# Mutations in a nanobody designed against an actinomycete cysteine methyltransferase

The target is a cysteine methyltransferase from Actinomycetes, possibly a single domain of it: MDEDYVEAVLALVEQVPPGRVTTYGAIARLVGTAGPRQVGQVMALHGDAVPWWRVVHADGRPATCHDGTALKHLRAEGVPLTASGRVDVTPAR

The starting binder is a nanobody, numbered sequentially rather than by an antibody scheme: QLQLVESGGGLVQAGGSMRLSCAASRNVYYLAMGWHRQAPGKQRELVAKILGGLIEYADSVKGRFTISRDNTKNTVYLQMNSLKVEDTAVYYCAAYDLIESRTYWGQGTQVTVSS

All structures and mutational effects described here come from computation, not from experiment.

## L51V+G53T

The double mutant L51V+G53T is a better predicted binder than the starting design and becomes the current lead. In CDR2, Val51 keeps the packing of Leu51 against target Ala8 and Leu12 but no longer reaches Val31. Gly53 only grazes target Asp4, whereas Thr53 hydrogen-bonds to both Asp4 and Glu7. A hydroxyl suits this acidic stretch of helix and may explain the gain, although neither mutation is tested alone.

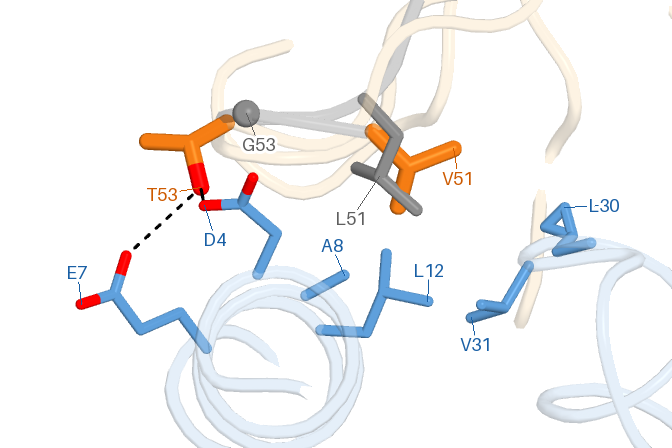
L51V+G53T is shown with old side chains in gray, new ones in orange, and target Asp4, Glu7, Ala8, Leu12 and Val31 in blue. Only one of the repeated predictions is pictured each time, with dashes for its possible hydrogen bonds; the description keeps to bonds found in a majority of the models.

## A32P+E56S

A32P+E56S is predicted to be neutral and is not kept. In CDR1, position 32 exchanges a contact with target Leu30 for one with Leu12, and in CDR2, Ser56 gives up the glancing contact of Glu56 with target Val31, Gly32 and Thr33. Binder Leu54 gains target Tyr5 while binder Ile99 loses target Arg20, so gains and losses may cancel.

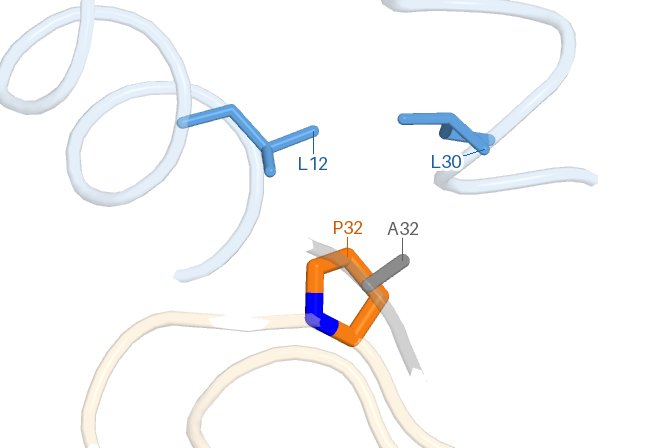
A32P is shown with target Leu12 and Leu30.

## K49T+V51E

K49T+V51E is computed to be strongly unfavorable. In the current lead, CDR2 residue Lys49 hydrogen-bonds to the backbone of target Leu30, and Val51 rests on target Ala8 and Leu12. The mutant cannot be placed reliably on the target. Threonine is probably too short to reach that backbone, and glutamate brings a charge to a nonpolar patch; either could be responsible.

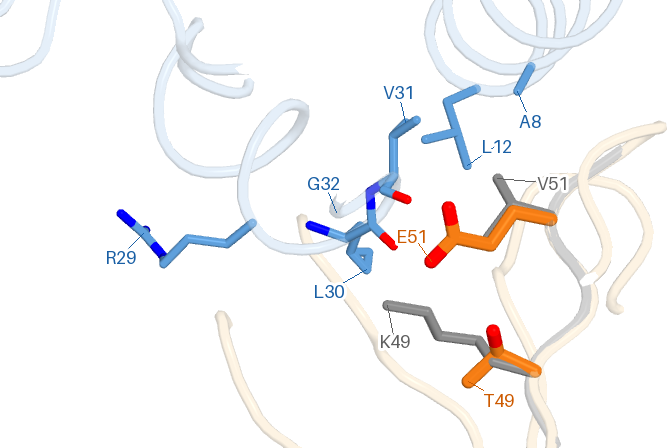
K49T+V51E is superimposed on the earlier design's pose, with target Ala8, Leu12, Leu30 and Val31.

## Y29T+A32I+Y96M+L98F

Combining Y29T+A32I+Y96M+L98F gives a much poorer predicted binder, with no dependable model of the complex. In the current lead, Tyr29 of CDR1 has no persistent contact, Ala32 and Tyr96 lie against target Leu30, and Leu98 of CDR3 sits among target Leu12, Thr22, Ala26, Ile27 and Leu30. Phenylalanine may overfill that pocket, but its effect cannot be separated from the others.

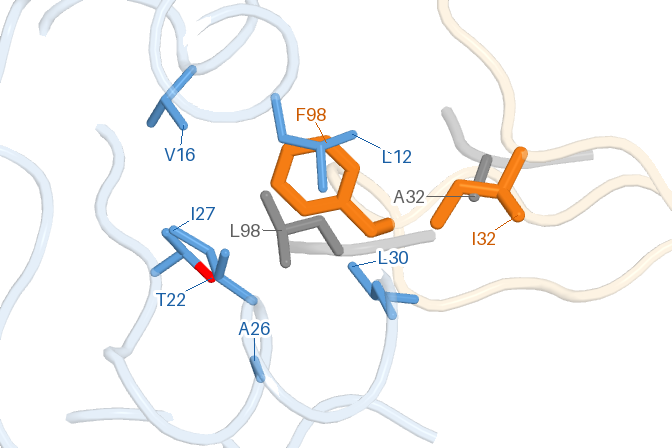
L98F and A32I are shown with target Leu12, Thr22, Ala26, Ile27 and Leu30.

## K49Y

On its own, K49Y is predicted to be strongly deleterious. It removes the amine that bonds to the backbone of target Leu30, and the binder's position becomes uncertain. A long, flexible lysine appears able to reach this carbonyl in a way that a rigid, bulky tyrosine cannot.

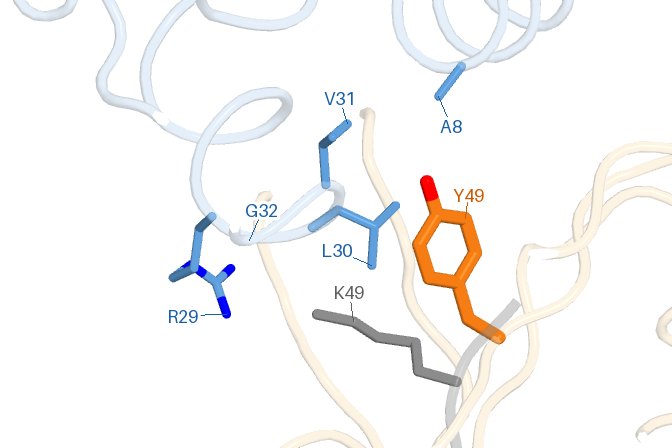
K49Y is shown with target Arg29, Leu30, Val31 and Gly32.

## Y96S

The CDR3 mutation Y96S is computed to make little difference, and the current lead stands. Serine still touches target Leu30, suggesting that the ring is dispensable. Elsewhere, binder Tyr29 gains packing against target Ala11, while binder Thr53 loses its bond to target Glu7 and binder Ile99 its contact with target Arg20.

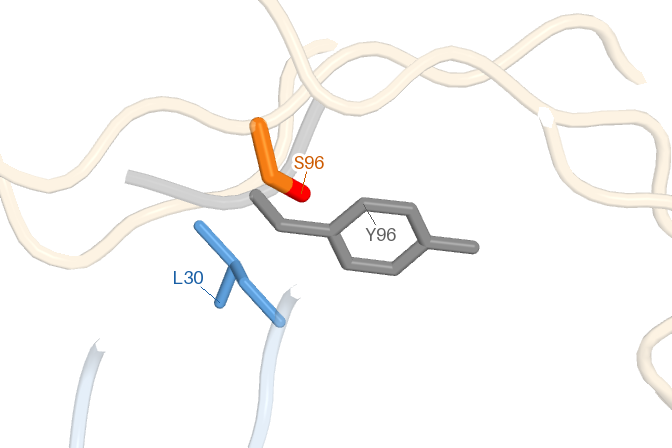
Y96S is shown with target Leu30.

## Y29Q+Y30H+V51Q+S101Y

The mutant Y29Q+Y30H+V51Q+S101Y is a far poorer predicted binder and yields no trustworthy complex. Binder Tyr29 and Ser101 have no lasting contacts in the current lead, whereas Tyr30 leans on target Gln15 and Val51 on target Ala8 and Leu12. A polar side chain at position 51 is again a plausible cause, though it is not isolated here.

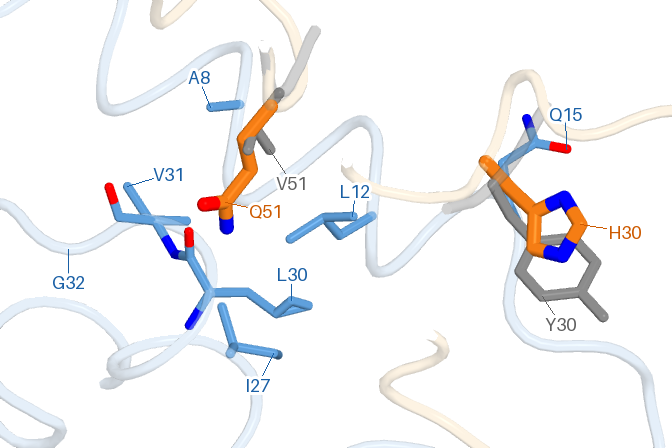
V51Q and Y30H are superimposed on the earlier design's pose, with target Ala8, Leu12, Gln15 and Val31.

## V51W

V51W is computed to be unfavorable. Tryptophan retains target Leu12 but loses Ala8, and the binder shifts on the target. Binder Thr53 loses its hydrogen bonds to target Asp4 and Glu7, and binder Leu54 comes away from Asp4. The indole, although hydrophobic, seems too large to let CDR2 sit close to the helix.

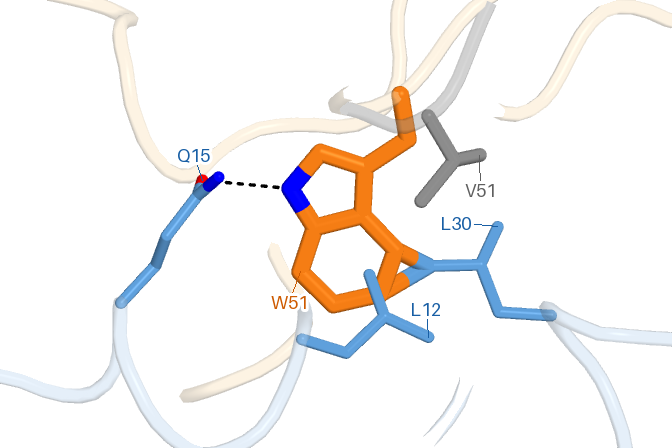
V51W is shown with target Leu12, Gln15 and Leu30, with the old binder superimposed on the new pose.

## A32Y

A32Y is predicted to be deleterious. Tyrosine meets target Leu30 just as alanine does, so the contacts do not explain the result. There may simply be too little room for a large ring.

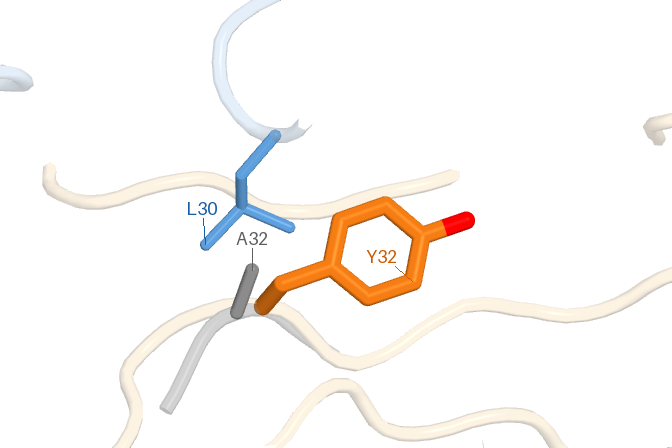
A32Y is shown with target Leu30.

## L98Y+I99T

In CDR3, L98Y+I99T is computed to be highly unfavorable, and no reliable binding mode emerges. Leu98 of the current lead occupies the largely nonpolar pocket around target Leu12, Ala26 and Leu30, and Ile99 lies against target loop residues Pro17 and Arg20. Tyrosine adds bulk and a hydroxyl, while threonine removes hydrophobic surface, so either change could spoil the fit.

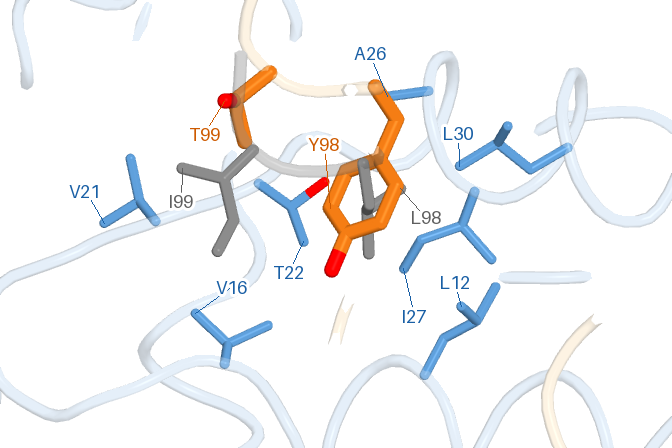
L98Y+I99T is shown with target Leu12, Val16, Thr22, Ala26, Ile27 and Leu30.

## Y96F

Y96F gives a poorer predicted binder. The ring still rests on target Leu30, and binder Lys49 even gains a bond to the backbone of target Val31, so the contacts offer no clear reason. Since serine is tolerated and phenylalanine is not, a hydroxyl at position 96 may matter more than a ring.

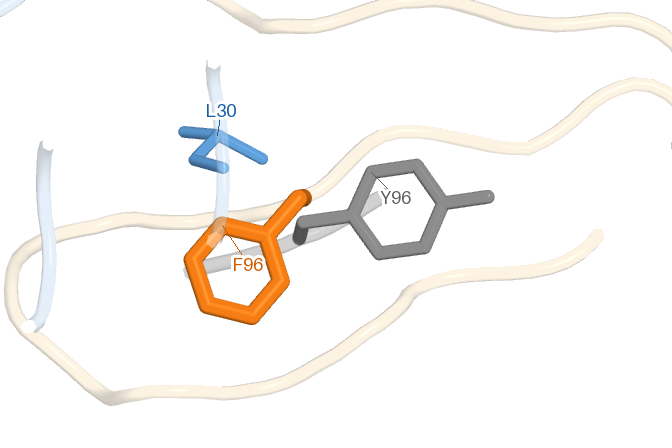
Y96F is shown with target Leu30.

## Y29N+K49L

The pair Y29N+K49L is predicted to be severely deleterious, leaving the complex poorly defined. Binder Tyr29 has no stable contact to lose, but a leucine side chain cannot donate the hydrogen bond that Lys49 makes to the backbone of target Leu30. Given the result for K49Y, loss of the lysine is the likelier cause.

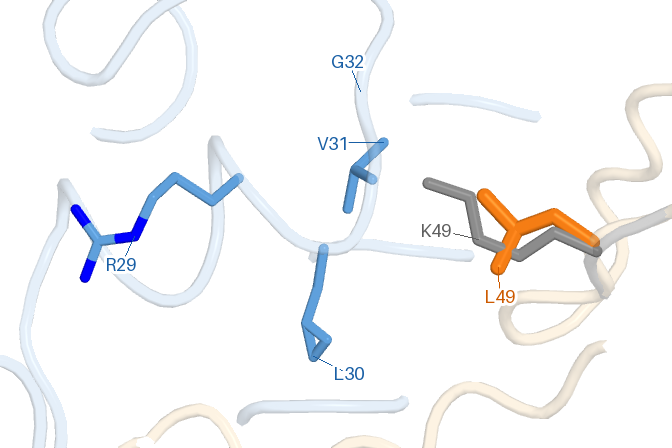
K49L is superimposed on the earlier design's pose, with target Arg29, Leu30, Val31 and Gly32.

## G52A

G52A is computed to be favorable and is carried forward. Glycine at this CDR2 position makes no consistent contact, whereas alanine packs against target Ala8, although binder Tyr30 loses its contact with target Gln15. The added methyl group probably fills a small gap beside the helix and may also stiffen the loop.

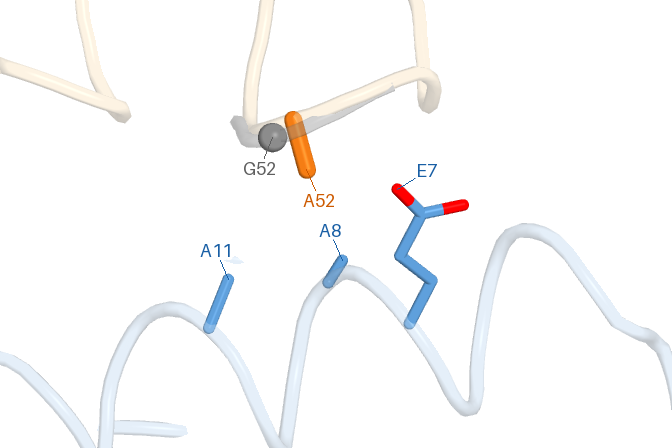
G52A is shown with target Glu7, Ala8 and Ala11.

## Y30N+Y96S

Y30N+Y96S is predicted to be beneficial, and both mutations enter the current lead. Where Tyr30 has no regular contact, Asn30 packs against target Ala11 and Gln15, hydrogen-bonding to Gln15 and to the Ala11 backbone. Ser96 stays against target Leu30. Binder Tyr29 gains a bond to target Glu7, and Lys49 one to the target Val31 backbone, while binder Ala52, Thr53 and Ile99 lose contacts with target Ala8, Glu7 and Arg20, respectively. Because Y96S alone is neutral in an earlier background, the compact amide of Asn30 is the probable source of the gain.

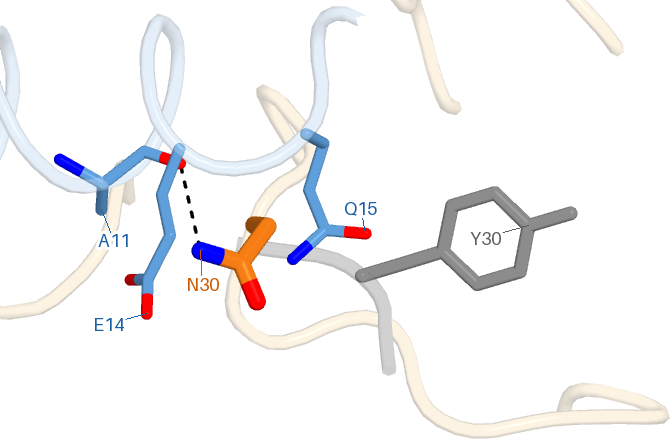
Y30N is shown with target Ala11, Glu14 and Gln15, with the old binder superimposed on the new pose.

## N30S+K49M

The mutant N30S+K49M is a poorer predicted binder. Ser30 preserves the packing and the bond to target Gln15, but not the bond to the target Ala11 backbone. Met49 merely brushes target Leu30 and Val31, whose backbone the lysine bonds to, and binder Ser96 loses Leu30. Both mutations remove hydrogen bonds to the target's main chain, and both may contribute.

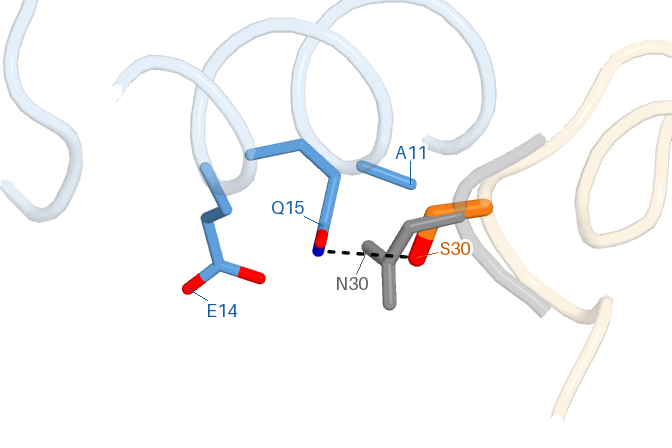
N30S is shown with target Ala11, Glu14 and Gln15.

## D97V

D97V is computed to be favorable and is retained. Asp97 in CDR3 only skims target Leu30, and valine has no sustained target contact, so the benefit appears indirect. Nearby, binder Ile99 regains target Arg20 and loses Val16. Replacing a charge with a branched, nonpolar side chain may adjust how the loop presents its tip.

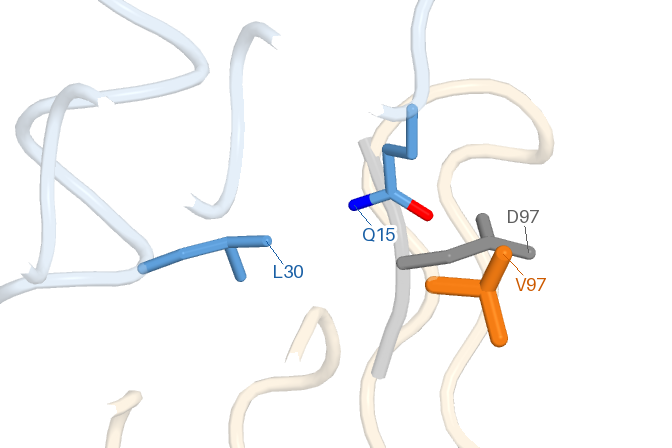
D97V is shown with target Gln15 and Leu30.

## L31I+A32P+M33V+V51L

Together, L31I+A32P+M33V+V51L give a better predicted binder, which becomes the current lead. In CDR1, Ile31 and Val33 make no lasting target contact, and Pro32 keeps the packing against target Leu30. The restored Leu51 reaches target Val31 as well as Ala8 and Leu12. Binder Tyr29 and Leu54 lose packing against target Ala11 and Tyr5, respectively. Fuller hydrophobic coverage or a more rigid CDR1 could account for the gain, but no single mutation can be credited.

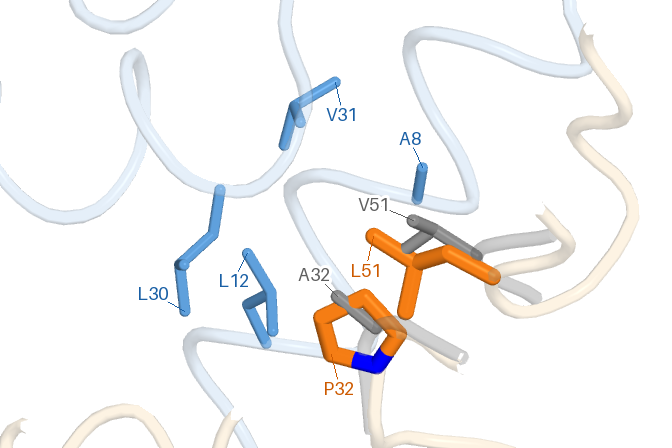
V51L and A32P are shown with target Ala8, Leu12, Leu30 and Val31.

## Y29K+P32V+L51F+E56I

Y29K+P32V+L51F+E56I is predicted to be deleterious. Lys29 loses the bond from tyrosine to target Glu7 despite its complementary charge. Val32 still meets target Leu30, Phe51 trades target Val31 for Ala11, and Ile56 touches target Gly32 as well as Thr33. Binder Asn30 loses its packing and its bond to the target Ala11 backbone, perhaps crowded by the phenyl ring. New hydrogen bonds from the Asn30 backbone and Thr53 to target Gln15 and Glu7, respectively, and packing of binder Leu54 against target Val31 apparently do not compensate.

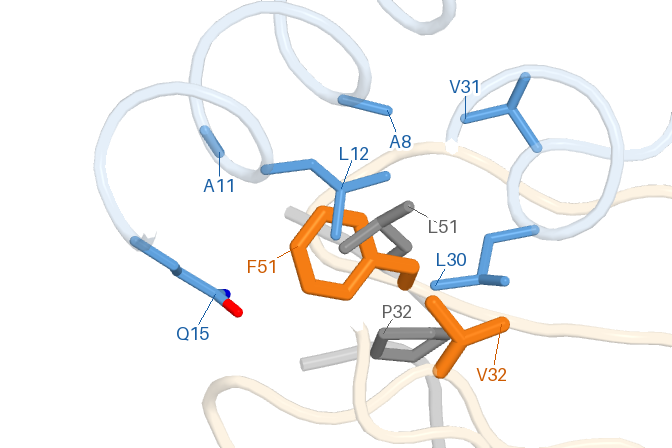
L51F and P32V are shown with target Ala8, Ala11, Leu12, Gln15, Leu30 and Val31.

## E56Q

E56Q is predicted to be neutral and is not adopted. Glutamine lies against target Thr33 as glutamate does, suggesting that the charge at binder position 56 contributes little.

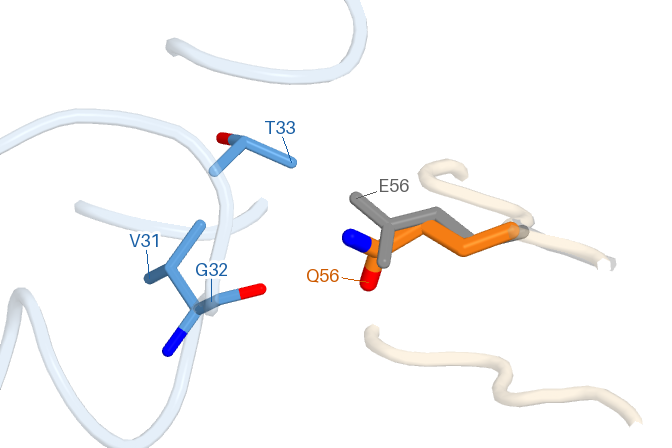
E56Q is shown with target Val31, Gly32 and Thr33.

## Final design: Y30N+L31I+A32P+M33V+G52A+G53T+Y96S+D97V

The best design overall is the one reached with L31I+A32P+M33V+V51L, in which position 51 returns to its original leucine. It is a far better predicted binder than the starting design, and its interface is modelled with confidence.

Its sequence is: QLQLVESGGGLVQAGGSMRLSCAASRNVYNIPVGWHRQAPGKQRELVAKILATLIEYADSVKGRFTISRDNTKNTVYLQMNSLKVEDTAVYYCAASVLIESRTYWGQGTQVTVSS

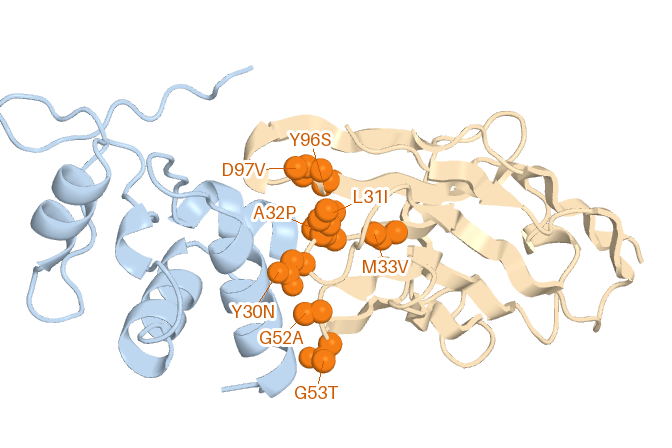
The final complex is shown with the target in pale blue, the binder in pale orange and the side chains that differ from the start as orange spheres.

## What the predictions favor for this target

The predictions favor a hydrophobic center built from medium-sized aliphatic side chains. Binder Leu98 sits among target Leu12, Thr22, Ala26 and Leu30, and Leu51 covers target Ala8, Leu12 and Val31, with valine also tolerated there. Ile99 lies along target Pro17 and Arg20 and bonds to the latter through its backbone. Leu54 rests on target Asp4 and Ala8. Small residues suit the tighter positions: proline or alanine at 32, and alanine at 52.

Around this center, they favor hydrogen-bond donors of suitable length. Binder Lys49 reaches the backbone of target Leu30 and Val31, and every mutant that replaces it is a poorer predicted binder. Asn30 bonds to the target Ala11 backbone, while Thr53 and Tyr29 engage target Asp4 and Glu7, respectively. Binder position 96 accepts serine or tyrosine, position 97 prefers valine to aspartate, and position 56 appears permissive.

The predictions argue most directly against tyrosine at binder positions 32 and 49, tryptophan at 51 and phenylalanine at 96. Polar or charged residues at 51, aromatic residues at 98 and threonine at 99 also appear best avoided, although that evidence comes only from mutants carrying several changes.